An arginine on an exposed loop stood out at the binding site of the target, a histone deacetylase from Mycobacteriales, where it met both the backbone and the side chains of a 68-residue minibinder.

Target sequence: MRTNGDYTWYVAYASNMSIARFACYLEGGCPPGATLTYVGARDASPPRASLPITLPGSLFFAGESRAWGGGRAFYDPEIPGPTPARAYLITNEQFADLRAQEPPVYDRLLEIGMHQGFPMLTFTGQHGRKSVAWRRPSQPYLHTIAAGLAETHGWTATAISNYFERLGVNPVKQR

Starting binder: SYDEEFKTEEDERRYQAYFQKLKRRIREVPKGLSREEIERLVREVMGDDAGNEVIYAKLLRFAEDVLR

Backbone model:
């Protein structure tokens, strides 16, 4: 039995809510719609557990994603949310390897809380929503986030559309 | 700015290759290394590419998380 001791709840708030997408950071491979093949973690074992959570801050889209085109999701704890998310229980070794595979701009570690005696952590950028130019995310990126929301929270298409609209992302509102 | 992604797809591929090499090296090295020892290890992994500051900084952060 693997008894690495320490674990972390890694909190995903965007495309990594999809387990198929997230698994590439553990098992290696090329996520659908991405241009990079990830080498994965030293320990490719699946997360010990996962659960839905809801973050108090807000998601926003900024920067430029080479993999997806358009803006990437970032989390701003200073702007009211909520932001639906998914926590994965992984070893601290897996967490380090995951962090190493995230894009360089995700260099701000946030402690969200504790659950079952383990810290809950996520990554975002150094600048909040008000400090950067908003950038529209691509449709494939939004589809992956939507899949994660349905998978994690059981959200209907209507609920997902309302969430994106609140974030300023909606085909009808692109005018 | 959030435009600090790797500049090219080739740099992204180089990063993945160096990350893979560093993962293998970490299994051969004891924990509790000093920062200077960790920096030397990362430079050894990168070889002539050690001047690529974005790749270097990201690998160094990883190595410090694991080996300090």
């Amino acid at each position: 039995m693997r008894t690495n001791g320490d674990y972390t709840w890694y909190v995903a708030y965007a495309s990594n809510m999809s387990i198929a997408r997230f698994a590439c950071y553990l098992e290696g491979g090329c996520p659908p719609g991405a241009t990079l093949t990830y080498v994965g973690a030293r320990d490719a074992s699946p997360p010990r557990a996962s659960l839905p959570i809801t973050l108090p801050g807000s998601l926003f889209f900024a920067g430029e994603s080479r993999a997806w085109g358009g803006g990437r999701a970032f989390y701003d704890p200073e702007i009211p949310g909520p932001t639906p998310a998914r926590a994965y229980l992984i070893t601290n070794e897996q967490f380090a390897d995951l962090r190493a595979q995230e894009p360089p701009v995700y260099d701000r570690l946030l402690e969200i809380g504790m659950h079952q005696g383990f810290p809950m952590l996520t990554f975002t950028g150094q600048h909040g929503r008000k400090s950067v130019a908003w950038r529209r995310p691509s449709q494939p990126y939004l589809h992956t986030i939507a899949a994660g929301l349905a998978e994690t929270h059981g959200w209907t298409a209507t609920a997902i559309s309302n969430y994106f609209e609140r974030l300023g992302v909606n085909p009808v509102k692109q005018r | 700015s959030y435009d600090e992604e790797f500049k090219t797809e080739e740099d992204e591929r180089r990063y993945q290759a160096y990350f893979q090499k560093l993962k293998r090296r970490i299994r051969e090295v004891p924990k509790g290394l000093s920062r200077e020892e960790i920096e030397r290890l990362v430079r050894e992994v990168m070889g002539d590419d050690a001047g690529n500051e974005v790749i270097y900084a990201k690998l160094l952060r990883f190595a410090e998380d694991v080996l300090r």

That arginine, R66, lay against the binder's N-terminal loop and the start of helix 1. Helix 1 continued along target L36 to R42, while helix 3 faced target A96 to P104. All structures and outcomes below were computed from predicted interfaces, and none was measured.

## Candidate 1: E5->M

Binder E5, in the N-terminal loop, formed a salt bridge with target R72. Carrying E5->M, the predicted complex appeared far less stable than that of the starting design, which remained the running best. Methionine could not be placed reliably, and losing the charge that paired with R72 was the likely cause.

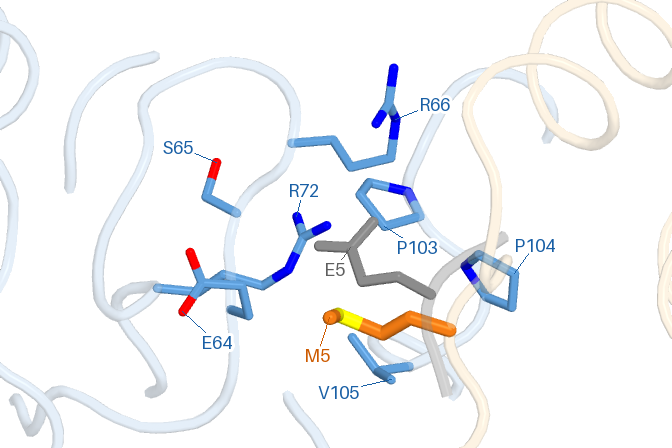
E5->M near target R66, R72 and V105, with the old side chain gray, the new one orange and target residues blue. In every panel, a dashed line is a polar contact in that particular model; a bond that most other predictions lack is treated as absent in the text.

## Candidate 2: Y2->V and Y15->R

Binder Y2, in the loop, lay against target residues including F74, H127 and V132, while Y15 in helix 1 touched target A100 and hydrogen-bonded to its backbone. With both substitutions, the complex was predicted to form far less readily. No dependable pose emerged. Either lost ring could have been responsible.

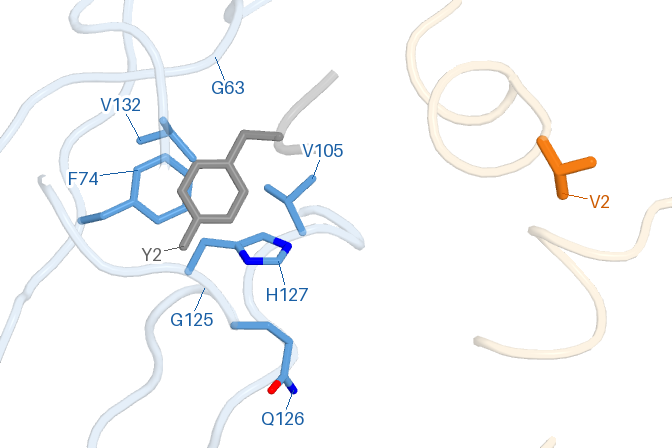
Y2->V, laid onto the earlier design's pose, near target F74, H127 and V132.

## Candidate 3: D3->I and K23->R

Binder D3, in the loop, only grazed target G63, E64 and R135. K23 in helix 1 hydrogen-bonded to the target's G40 backbone and rested on R42. Compared with the running best, the pair was predicted to reduce affinity. The binding geometry was uncertain, so contacts could not explain the decline.

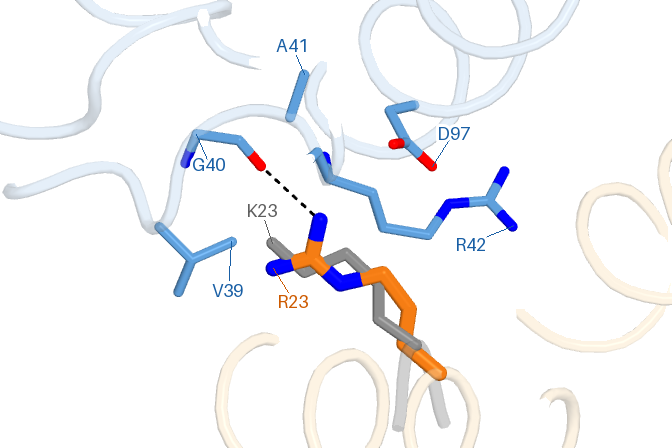
K23->R near target G40, R42 and D97.

## Candidate 4: Y2->G and V66->F

Binder Y2 covered the target patch around F74, and V66 in helix 3 touched target R42. This variant was modelled to bind far worse and had no reliable placement. Glycine may have left the patch uncovered, or phenylalanine may have crowded R42.

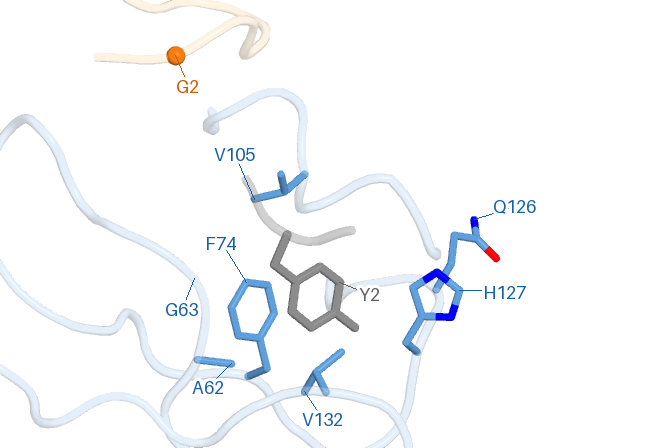
Y2->G, laid onto the earlier design's pose, near target A62, F74 and V132.

## Candidate 5: E5->D

This substitution shortened the binder's acidic partner for target R72 by one carbon. Carrying E5->D, the predicted complex appeared more stable, and the candidate became the running best. D5 kept the salt bridge and added contact with target V105, although binder Y2 lost target F60, G125 and its hydrogen bond to Q126. Together with the methionine result, this suggested that the position needed a negative charge, preferably on a short side chain.

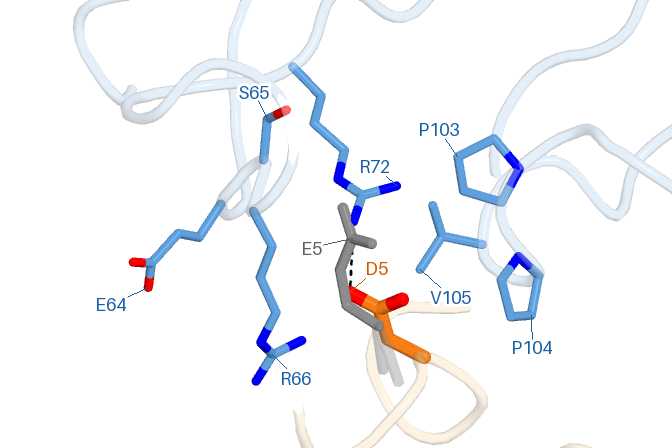
E5->D near target R66, R72 and V105.

## Candidate 6: R27->D

In the running best, binder R27 in helix 1 only brushed target R42. With R27->D, the complex was expected to form less readily, and the substitution was dropped. Aspartate made no consistent target contact. So faint an original contact explained little, though the charge reversal may have mattered.

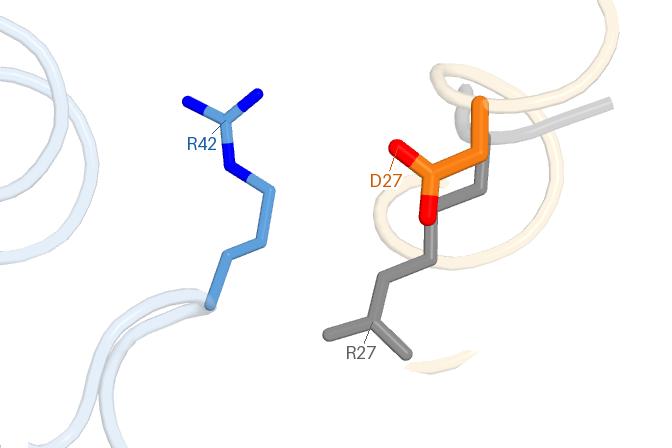
R27->D beside target R42.

## Candidate 7: F62->Y

Binder F62 in helix 3 rested on A96, D97 and A100 of a target helix. Compared with the running best, F62->Y was predicted to enhance affinity, and it was carried forward. Tyrosine retained that packing and added a hydrogen bond to D97. Its hydroxyl, a good donor for a carboxylate, probably supplied the gain.

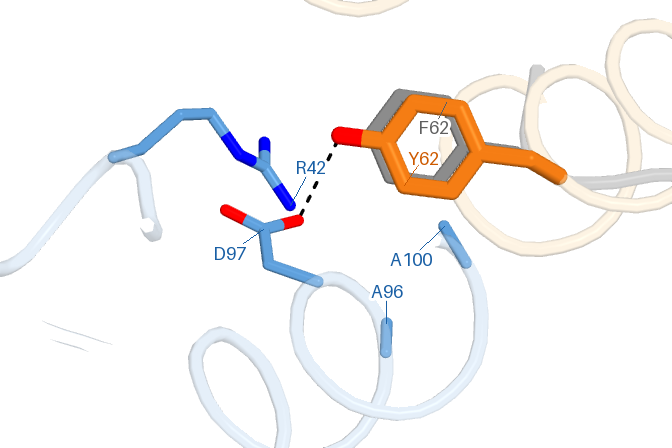
F62->Y near target A96, D97 and A100.

## Candidate 8: K23->Y

Binder K23 reached from helix 1 to the target's G40 backbone and R42. The K23->Y variant was modelled to bind far worse and was set aside. Its pose was unresolved, but a rigid ring seemed a poor replacement for a flexible amine suited to backbone carbonyls.

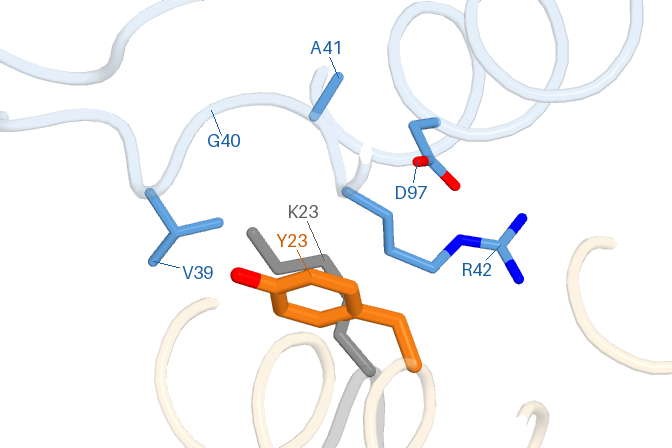
K23->Y near target V39, G40 and R42.

## Candidate 9: T8->S and Y62->Q

Binder T8, in the loop, scarcely reached target R66, whereas Y62 sat on the target helix and bonded to D97. Carrying both substitutions, the predicted complex appeared far less stable than the running best. No trustworthy contacts could be assigned. Loss of the ring was the likelier cause, although it was not tested alone.

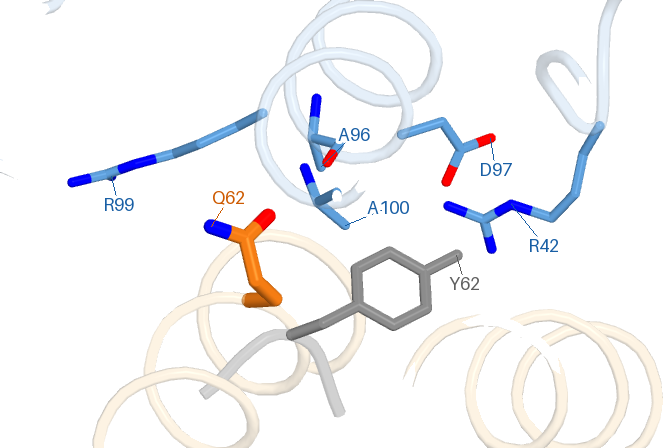
Y62->Q near target A96, D97 and A100.

## Candidate 10: Y2->F and Q16->F

Binder Y2 now touched target F74, V105, H127 and V132. Q16 in helix 1 contacted target Y38 and hydrogen-bonded to the V39 backbone. With both substitutions, the complex was predicted to form more readily, and both were kept.

F2 lay against target A62, G63, F74, V105 and V132, and F16 against target L36, Y38, V39 and Q101. Binder E12 exchanged target R66 for L36, and binder Q20 lost target V39. Both rings plausibly suited these largely nonpolar patches, but neither could be credited separately.

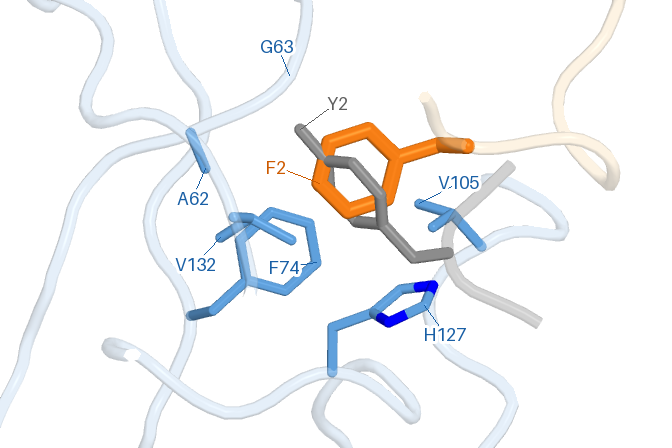
Y2->F near target A62, F74, V105 and V132.

## Candidate 11: Y62->F

This reversion removed the hydroxyl linking binder Y62 to target D97. Compared with the running best, Y62->F was predicted to reduce affinity greatly, so tyrosine stayed. Phenylalanine still covered target A96, D97 and A100, which pointed to the missing hydrogen bond as the cause.

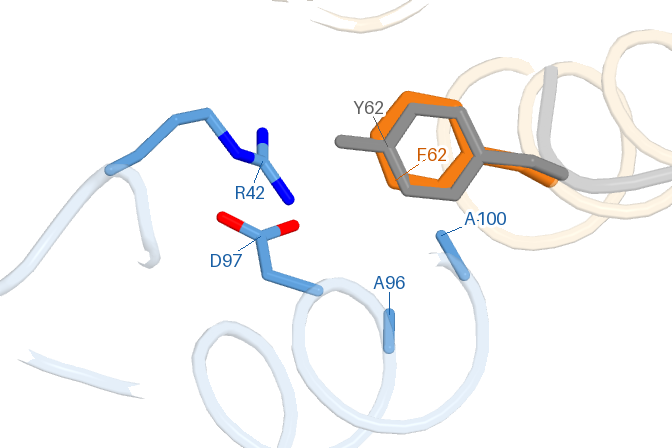
Y62->F near target A96, D97 and A100.

## Candidate 12: I26->E and Y62->L

Binder I26 in helix 1 lightly touched target R42, while Y62 engaged target A96, D97 and A100. The double variant was computed to bind far worse, with no well-defined pose. Leucine could not supply the bond to D97, consistent with the other replacements of Y62, but the new glutamate may also have contributed.

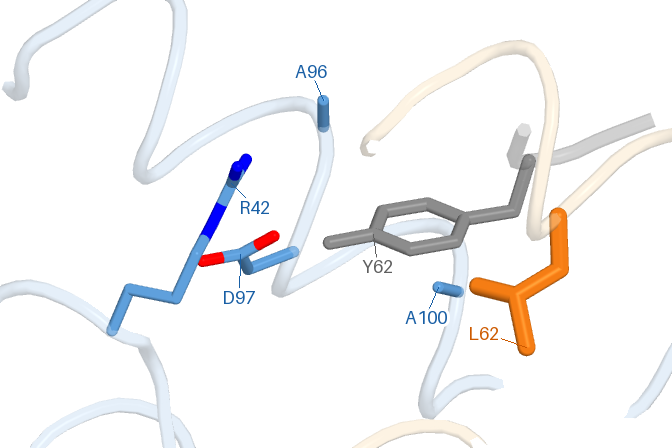
Y62->L near target R42, A96, D97 and A100.

## Candidate 13: R27->M and K58->E

Binder R27 made marginal contact with target R42. K58 in helix 3 hydrogen-bonded to the target backbone at A100 and E102 and leaned on P104. Carrying both substitutions, the predicted complex appeared far less stable than the running best. The binder adopted a different pose, in which neither new residue held a steady contact. Glutamate cannot donate hydrogen bonds to carbonyls as lysine does, a plausible cause, though the methionine's share was unknown.

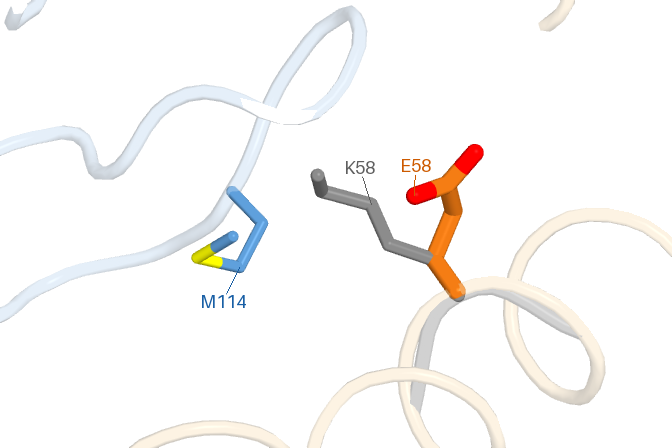
K58->E, with the old binder laid onto the new pose and target M114 drawn.

## Candidate 14: I26->V

Binder I26 lay at the edge of contact with target R42. With I26->V, the complex was predicted to form more readily, and the candidate became the running best. Valine settled against R42. Elsewhere, the backbone of binder S1 bonded to target H127, binder E4 met target V105, and binder Q20 regained target V39. The smaller side chain may have let the binder sit closer.

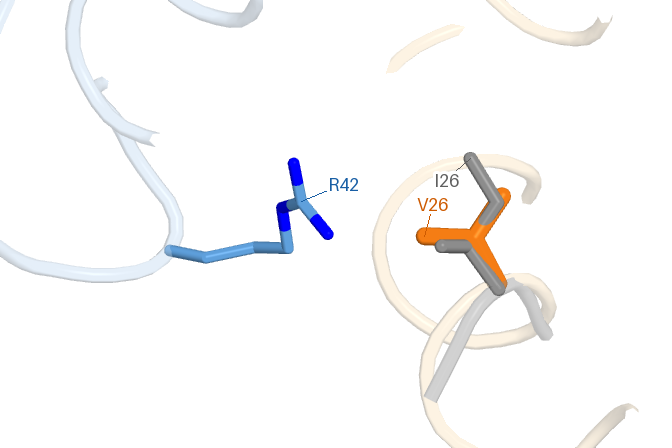
I26->V beside target R42.

## Candidate 15: R27->E

Binder R27 now rested on target R42 and hydrogen-bonded to its backbone. Compared with the running best, R27->E was predicted to reduce affinity and was not kept. Glutamate still touched R42, but lost the hydrogen bond and approached the like charge of target E93. Binder E4 and D5 also lost target V105, and binder K23 lost a bond to the target's V39 backbone. As with aspartate, negative charge seemed unsuited to this position.

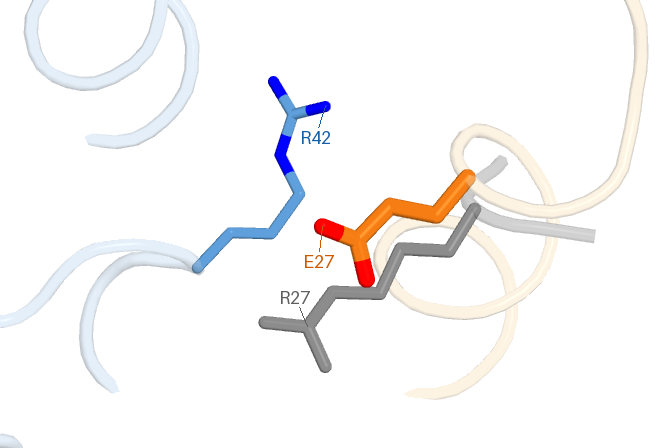
R27->E beside target R42.

## What the predictions favored

Candidate 14 was the best overall. It combined Y2->F, E5->D, Q16->F, I26->V and F62->Y, had a confidently modelled interface, and was predicted to bind far better than the starting design.

Final binder: SFDEDFKTEEDERRYFAYFQKLKRRVREVPKGLSREEIERLVREVMGDDAGNEVIYAKLLRYAEDVLR

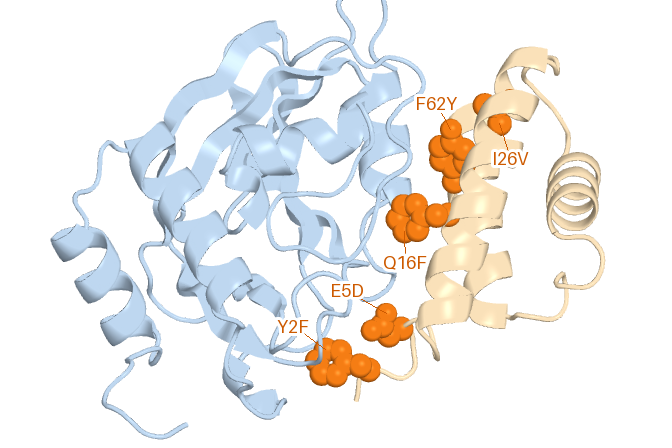
The whole final complex, with the target pale blue, the binder pale orange and side chains that differ from the start as orange spheres.

In the binder's loop, the predictions favored an aromatic ring at position 2 over target F74 and V132, and a short acid at position 5, which in the final model paired with target R66 and R72. In helix 1, they favored phenylalanine at 16 against target L36, Y38 and V39, then lysine at 23, valine at 26 and arginine at 27 around target R42. In helix 3, they favored lysine at 58 for the target backbone and, most clearly, tyrosine at 62 for target D97. The preferences at 2, 16 and 58 rested on paired substitutions only, as did the case for keeping binder Y15.

The predictions disfavored removing the charge at 5, placing bulkier side chains at 23, introducing acids at 27 and probably 58, and giving up the hydroxyl-bearing ring at 62.